# Nanobody substitutions against a plant peptidylprolyl isomerase

The surface the binder covers on this plant peptidylprolyl isomerase is built from strands, helices and loops, and mixes aromatic and aliphatic side chains with polar groups. The binder is a 126-residue nanobody (VHH).

Target sequence: MGQPNGKKATPGKQVMVSYTGKLQKNGEVFDSNKNGFNFLLGVGQVIKGWDVGVNGMRIGDKRKLTIPPSMGYGARGAGGDIPPNAWLTFDVKLLDVK

Starting nanobody: QVQLVETGGGLVQPGGSLRLSCTASGFTVGDSAMNWVRQAPGKGLEWLSGINSDDGSTYYADSVKGRFTISRDNAKNTLYLQMNSLQPDDTAVYFCAKPRSLVGKYTDNISNMNYWGQGTQVTVSS

Predicted starting complex, target first:
Amino acid sequence: MGQPNGKKATPGKQVMVSYTGKLQKNGEVFDSNKNGFNFLLGVGQVIKGWDVGVNGMRIGDKRKLTIPPSMGYGARGAGGDIPPNAWLTFDVKLLDVK
Amino acid sequence: QVQLVETGGGLVQPGGSLRLSCTASGFTVGDSAMNWVRQAPGKGLEWLSGINSDDGSTYYADSVKGRFTISRDNAKNTLYLQMNSLQPDDTAVYFCAKPRSLVGKYTDNISNMNYWGQGTQVTVSS
């Protein structure tokens, strides 16, 4: 697991994360990815809470993100698994920065 | 359970057009980043086009920009790819694909795609 080179996730960089996402209200897991999910940071490829919450992580860092509806899926929800106005928690690990 | 089924492939002459359809089940196409990807004979996967789950913005690889148009019909839960000005090097199996992640509003990275259709063959030949 040792990626101690200190590379930092900053806007405009391609990042790779593993994560588990849960509804805050009941702890139900709605999504997870252990292998790696890649995105370009800071450009709206992901929900706002991730663009904010992943910024500044270094490779190997783990963060717990608590995301209000306004930075998640809002009043509409998503996918049948995320109800309206849901608060979300994510355990996120930064795997790579390019 | 997520399923994606492509239809609309076939044999077409150079300069011709086809419209591919991808019928989805187990999720709503409007809630997911949706993509078209192709694989030419003996080649790797090439991302072609995507549509953003949030605002419906569309994106295209340079190789197809101006010739291909992605769209969706949420009432029919179907994704489309209109392909115009087809040439022999467009010959490939065409797949619709999506990430499992709900966080991703848009991705052009093939390594993020977790669900794939069976593909539909498009052959461009005179």

Nothing here is assayed; every structure and every effect on binding is a model's prediction. Numbering runs sequentially along each chain and follows no antibody scheme. All substitutions are in the binder, and each mutant is built on and compared with the baseline, the best design so far.

## S101E and N109G

Both positions lie in CDR3. The starting design has no reliable placement on the target, so its contacts are unknown. Can you say whether S101E with N109G raises binding?

Result: It doesn't; predicted binding falls. The mutant's placement is also uncertain, so contacts offer no explanation.

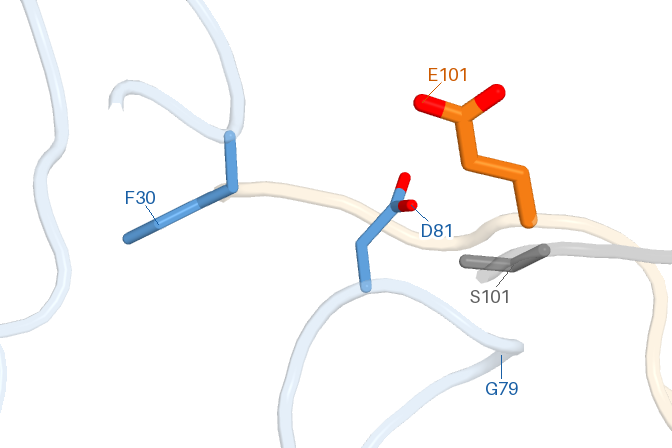
S101E near target F30, G79 and D81, with the old binder laid onto the new pose (old side chain gray, new one orange, target residues blue). Only one of the repeated predictions is pictured each time, with dashes for its possible hydrogen bonds; the discussion ignores those that don't recur across predictions.

## S101F and L102F

Two CDR3 neighbors with unknown contacts become aromatic. If S101F and L102F were the only differences from the baseline, would binding remain the same?

Result: No, it would be expected to decrease. The added rings bring no dependable binding mode to interpret.

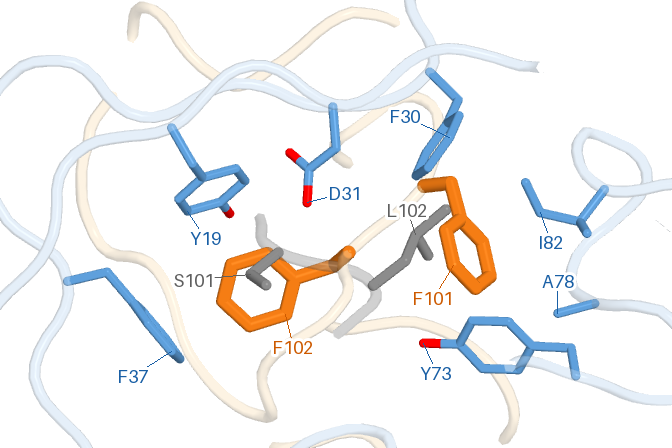
S101F and L102F with target Y19, F37, Y73 and I82.

## V103P and K105F

In the same loop, proline removes a backbone NH and phenylalanine replaces a positive charge. Does the V103P, K105F mutant hold the target more tightly?

Result: Seemingly not; its modelled grip loosens. Its position remains unresolved, and so does the cause.

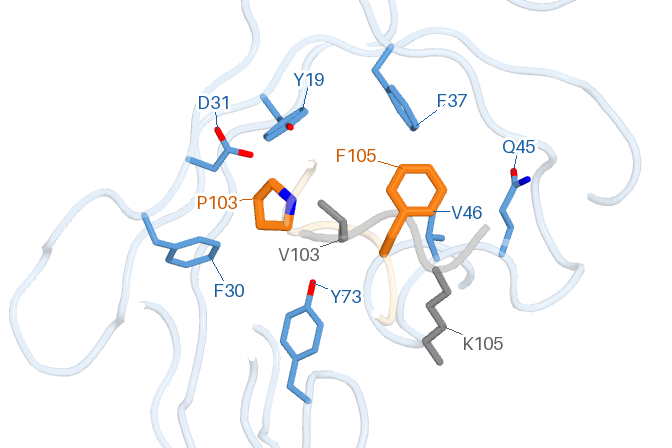
V103P and K105F with target Y19, F37, Q45 and Y73.

## S101L and K105D

CDR3 trades a small hydroxyl side chain for a hydrophobic one, and a positive charge for a negative one. Do S101L and K105D strengthen binding?

Result: No, predicted binding gets weaker, with no trustworthy structure to show why. The starting design remains the baseline.

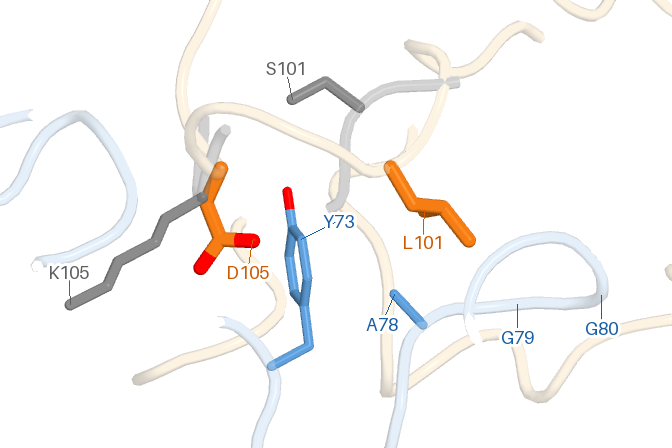
S101L and K105D near target Y73, A78 and G79, with the old binder laid onto the new pose.

## K105R and Y106W

These CDR3 residues, whose partners are unknown, keep their positive and aromatic characters but grow larger. Do K105R and Y106W weaken the interaction?

Result: No, the predicted interaction tightens, and this mutant becomes the baseline. A defined pose emerges in which both residues form backbone-to-backbone hydrogen bonds with target Q45. R105 lies along target Q45, V46 and I47 and bonds to the backbone of G72, while W106 rests against Q45. Arginine's reach and tryptophan's broad ring may together anchor the loop.

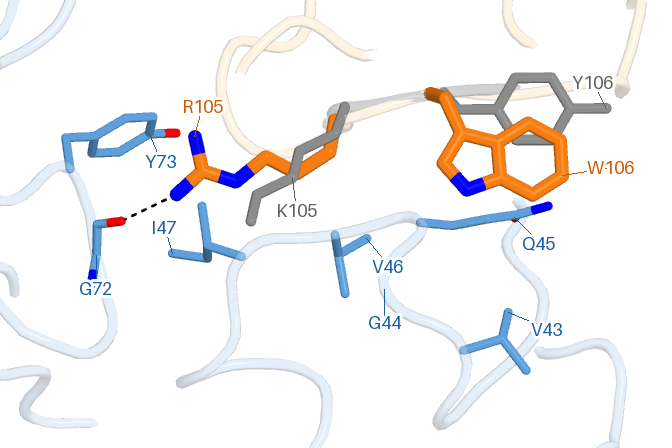
K105R and Y106W with target Q45, V46, I47 and G72.

## N52S and N112F

N52 in CDR2 grazes target G44. N112 in CDR3 sits against target F37 and N38 and hydrogen-bonds to the N38 backbone. Do N52S and N112F compromise recognition?

Result: Yes, predicted recognition suffers, and the pose becomes uncertain. Phenylalanine cannot make asparagine's side-chain hydrogen bond, which may contribute, although N52S could also be responsible.

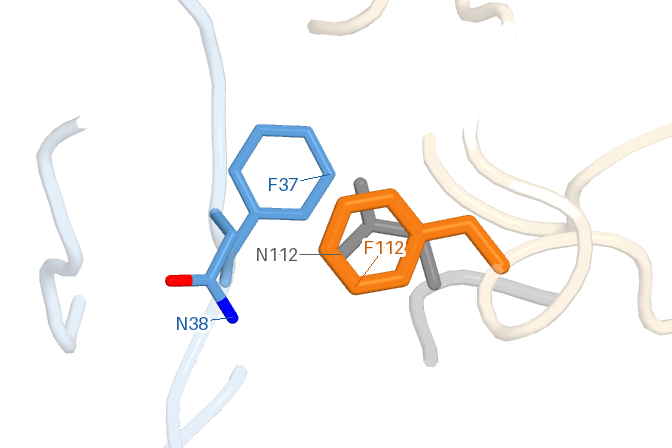
N112F with target F37 and N38.

## N52L and V103Y

N52 has only its light contact with target G44. V103 in CDR3 nestles against target W50 and F90, and its backbone bonds to I47 and Y73. Can you say whether N52L with V103Y raises binding?

Result: It doesn't; predicted binding drops sharply, and no clear pose survives. Tyrosine may be too large for the aromatic pocket that holds valine, though its effect is not isolated.

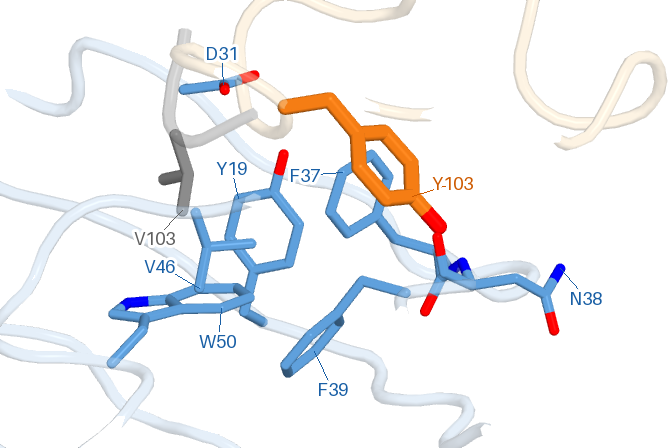
V103Y near target Y19, F37, V46 and W50, with the mutant laid onto the earlier design's pose.

## L102Y and G104I

In CDR3, L102 touches target D81 and bonds through its backbone to target D31 and Y73. G104 only skims target F37, Q45 and V46. With L102Y and G104I as the only differences, would binding remain the same?

Result: No, it would be expected to increase greatly, and both substitutions join the baseline. Y102 lies against target Y73 and A78, keeping the backbone bond to Y73 but not to D31. I104 meets target F37. Elsewhere, binder S101 gains a hydrogen bond to target D31, and binder N112 stops packing against target F37 and N38. Better coverage of hydrophobic surface plausibly explains the pair's gain.

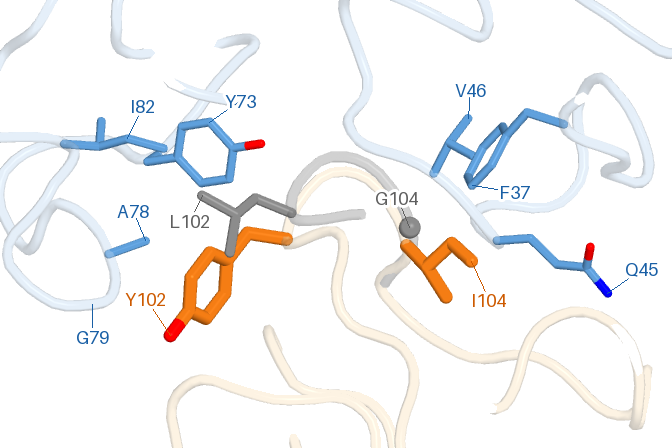
L102Y and G104I with target F37, Y73 and A78.

## S101N and I104L

S101 hydrogen-bonds to target Y19 and D31, and both it and I104 contact target F37. Does the S101N, I104L mutant hold on more tightly?

Result: Seemingly not; its computed grip loosens. Both new residues touch F37, L104 reaches target Q45, and binder W106 adds a backbone bond to Q45. However, N101 lacks serine's hydrogen bonds, and binder Y102 loses its packing with target Y73. These losses probably outweigh the gains.

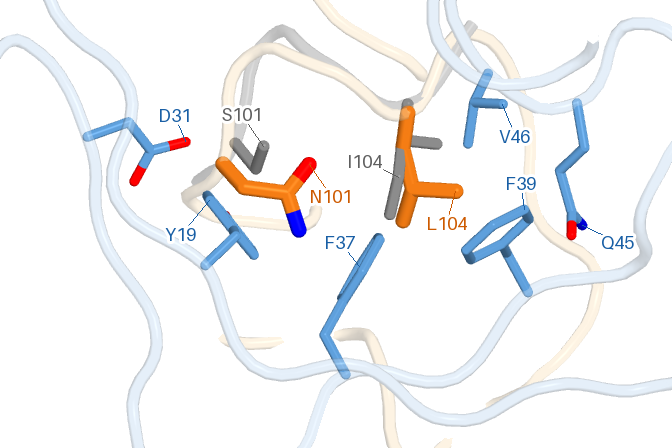
S101N and I104L with target Y19, D31, F37 and Q45.

## I104V and R105D

I104 leans on target F37. R105 stretches across target Q45, V46, I47 and Y73 and bonds to the Q45 and G72 backbones. Do I104V and R105D strengthen binding?

Result: No, binding is predicted to weaken. V104 still touches target F37, which gains contact with binder N112 and loses it with binder S101. D105 keeps only the backbone bond to Q45, suggesting that a short, acidic side chain cannot do arginine's job.

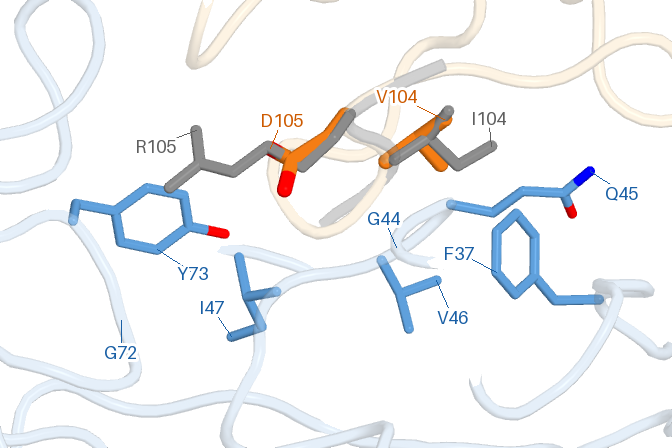
I104V and R105D with target F37, Q45, I47 and G72.

## S101R and V103G

S101 bonds to target Y19 and D31, while the V103 side chain sits among target V46, W50 and F90. Do S101R and V103G weaken the interaction?

Result: Yes, the modelled interaction weakens greatly, and the binder can no longer be placed reliably. Glycine would leave the pocket empty, and arginine may fit poorly in serine's place.

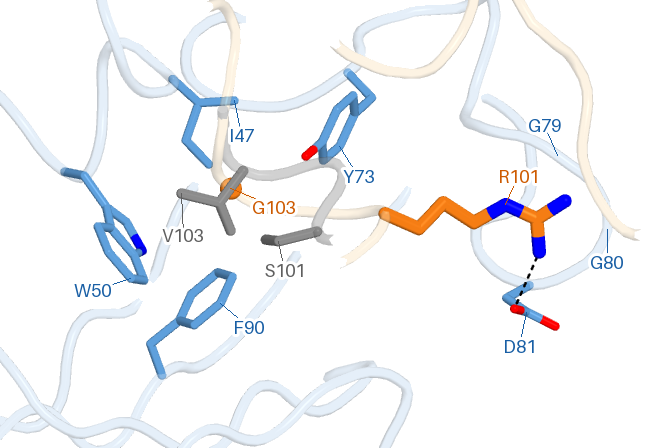
S101R and V103G with target W50, Y73, D81 and F90.

## Y102T and W106V

Y102 rests against target Y73 and A78, and W106 against target Q45. Do Y102T and W106V compromise recognition?

Result: Yes, predicted recognition is severely compromised, and the pose is in doubt. Small, branched side chains probably cover less of the target than the residues they replace.

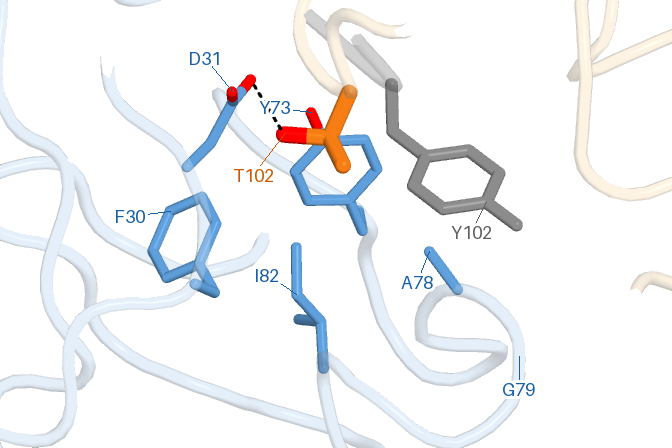
Y102T with target Y73, A78 and I82.

## D54E and W106Q

D54 in CDR2 brushes target R76. W106 meets target Q45 through packing and a backbone bond. Can you say whether D54E with W106Q raises binding?

Result: It doesn't; predicted binding falls steeply. E54 has no lasting target contact, while Q106 retains both kinds of interaction with Q45. These modest contact changes do not explain so large a loss.

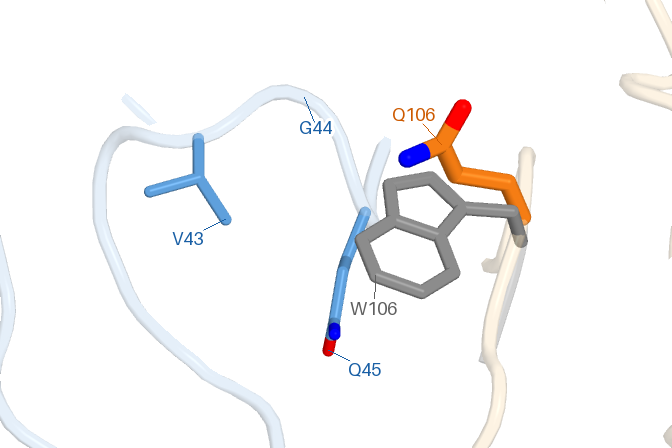
W106Q with target V43, G44 and Q45.

## V103D and R105F

V103 occupies the pocket at target W50 and F90, and R105 reaches past target V46 and I47 to the G72 backbone. If only V103D and R105F differed from the baseline, would binding remain the same?

Result: No, it would be expected to decrease greatly, and the model settles on no convincing pose. Burying a charge among aromatic rings is likely costly, and phenylalanine cannot supply arginine's side-chain hydrogen bond.

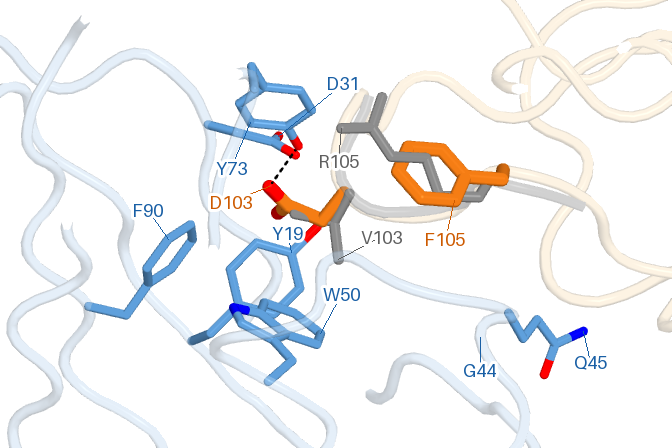
V103D and R105F with target Q45, W50, Y73 and F90.

## S101Y and Y102L

S101 bonds to target Y19 and D31 and touches F37. Y102, which returns here to the original leucine, lies against target Y73 and A78. Does the S101Y, Y102L mutant hold the target more tightly?

Result: Seemingly yes; its predicted grip tightens, and it becomes the baseline. Y101 presses against target Y19 and N33 and hydrogen-bonds to N33. L102 contacts target Y73 and I82, with backbone bonds to target D31 and Y73. Tyrosine may suit this partly polar patch by offering both a ring and a hydroxyl, but neither substitution can take the credit alone.

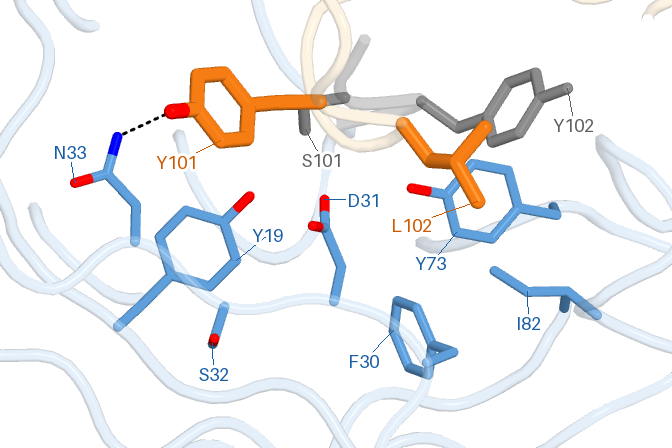
S101Y and Y102L with target Y19, D31, N33, Y73 and I82.

## Y101S and W106F

Y101 engages target Y19 and N33, and W106 lies against target Q45. Do Y101S and W106F strengthen binding?

Result: No, computed binding gets weaker. S101 recovers its bonds to target Y19 and D31 and its contact with F37, and F106 preserves the Q45 interactions. The lost N33 contact, the smaller ring at 106, or both may account for the decline.

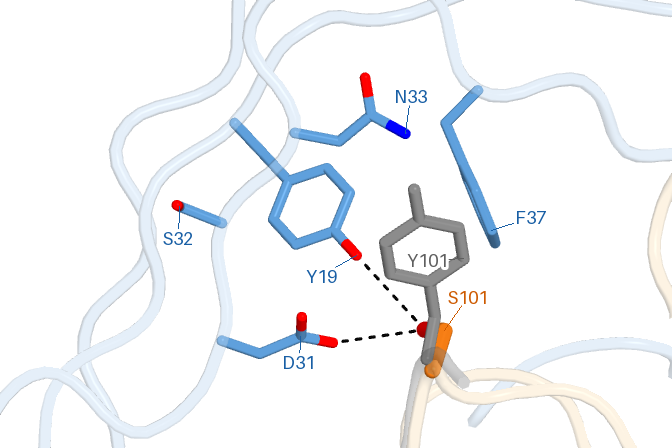
Y101S with target Y19, D31, N33 and F37.

## Y101A and R105F

Y101 combines packing with a hydrogen bond to target N33. R105 bonds to the target G72 backbone but also sits near the like charge of target R76. Do Y101A and R105F weaken the interaction?

Result: Yes, the predicted interaction is much weaker, and the binder's placement becomes unreliable. Any relief of charge repulsion seems too small to repay the removal of these hydrogen-bonding side chains.

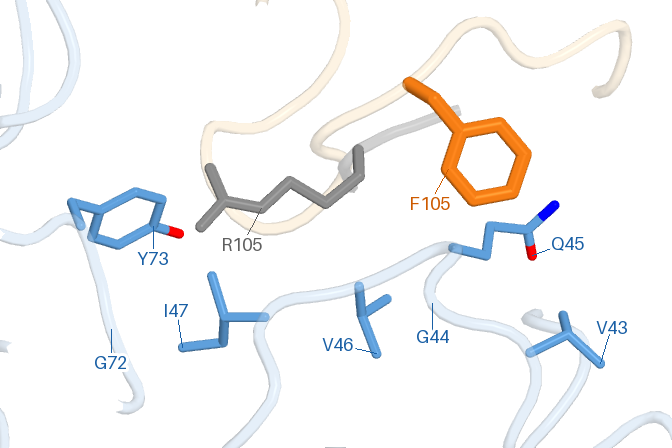
R105F with target Q45, V46, I47 and G72.

## D54I and D108I

D54 in CDR2 makes glancing contact with target R76, as does D108 in CDR3 with target Q45. Do D54I and D108I compromise recognition?

Result: Yes, recognition is predicted to suffer badly. I54 just reaches target Y73 and R76, I108 finds no consistent partner, and binder W106 gains a bond to the target G44 backbone. The contacts do not account for the drop, though lost negative charge near R76 might contribute.

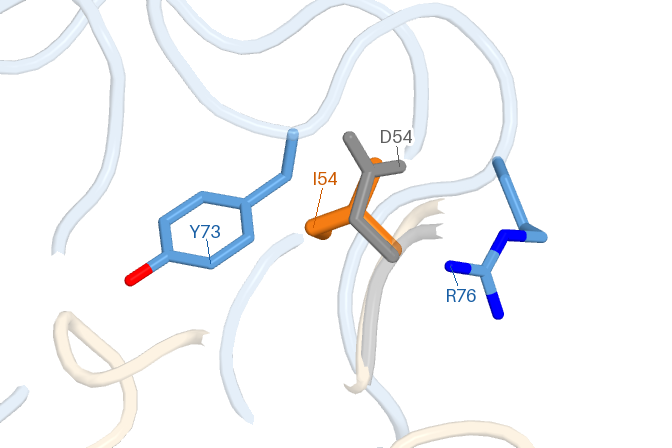
D54I with target Y73 and R76.

## The final design

The best design carries S101Y, G104I, K105R and Y106W, with position 102 back at leucine. It is predicted to bind far better than the start, and its interface is modelled with confidence.

Final sequence: QVQLVETGGGLVQPGGSLRLSCTASGFTVGDSAMNWVRQAPGKGLEWLSGINSDDGSTYYADSVKGRFTISRDNAKNTLYLQMNSLQPDDTAVYFCAKPRYLVIRWTDNISNMNYWGQGTQVTVSS

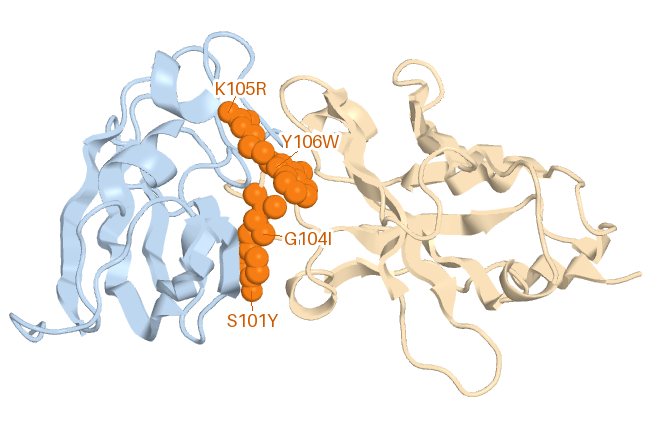
The final complex, with the target pale blue, the binder pale orange and the side chains that differ from the start as orange spheres.

## What this target wants

The predictions favor an interface carried by binder CDR3 positions 101 to 106. Because substitutions come in pairs, each single-position preference is an inference.

At the center, they favor a compact hydrophobic valine at 103, seated among target Y19, F37, I47, W50 and F90. Around it, they favor tyrosine at 101 for packing and hydrogen bonding at target N33, a sizeable leucine or tyrosine at 102 against target Y73, and isoleucine at 104 against target F37. Arginine at 105 supplies the length and hydrogen-bond donor to reach target G72, and tryptophan at 106 covers target Q45. The loop's backbone is held by bonds to target D31, Q45, I47 and Y73, while binder D31 in CDR1 adds a salt bridge to target R76.

The predictions argue against proline, glycine, aspartate or tyrosine at 103, aspartate or phenylalanine at 105, and shrinking the tryptophan at 106. They also favor leaving binder N52, D54, D108 and N112 alone, since a residue with little visible contact is not necessarily free to change.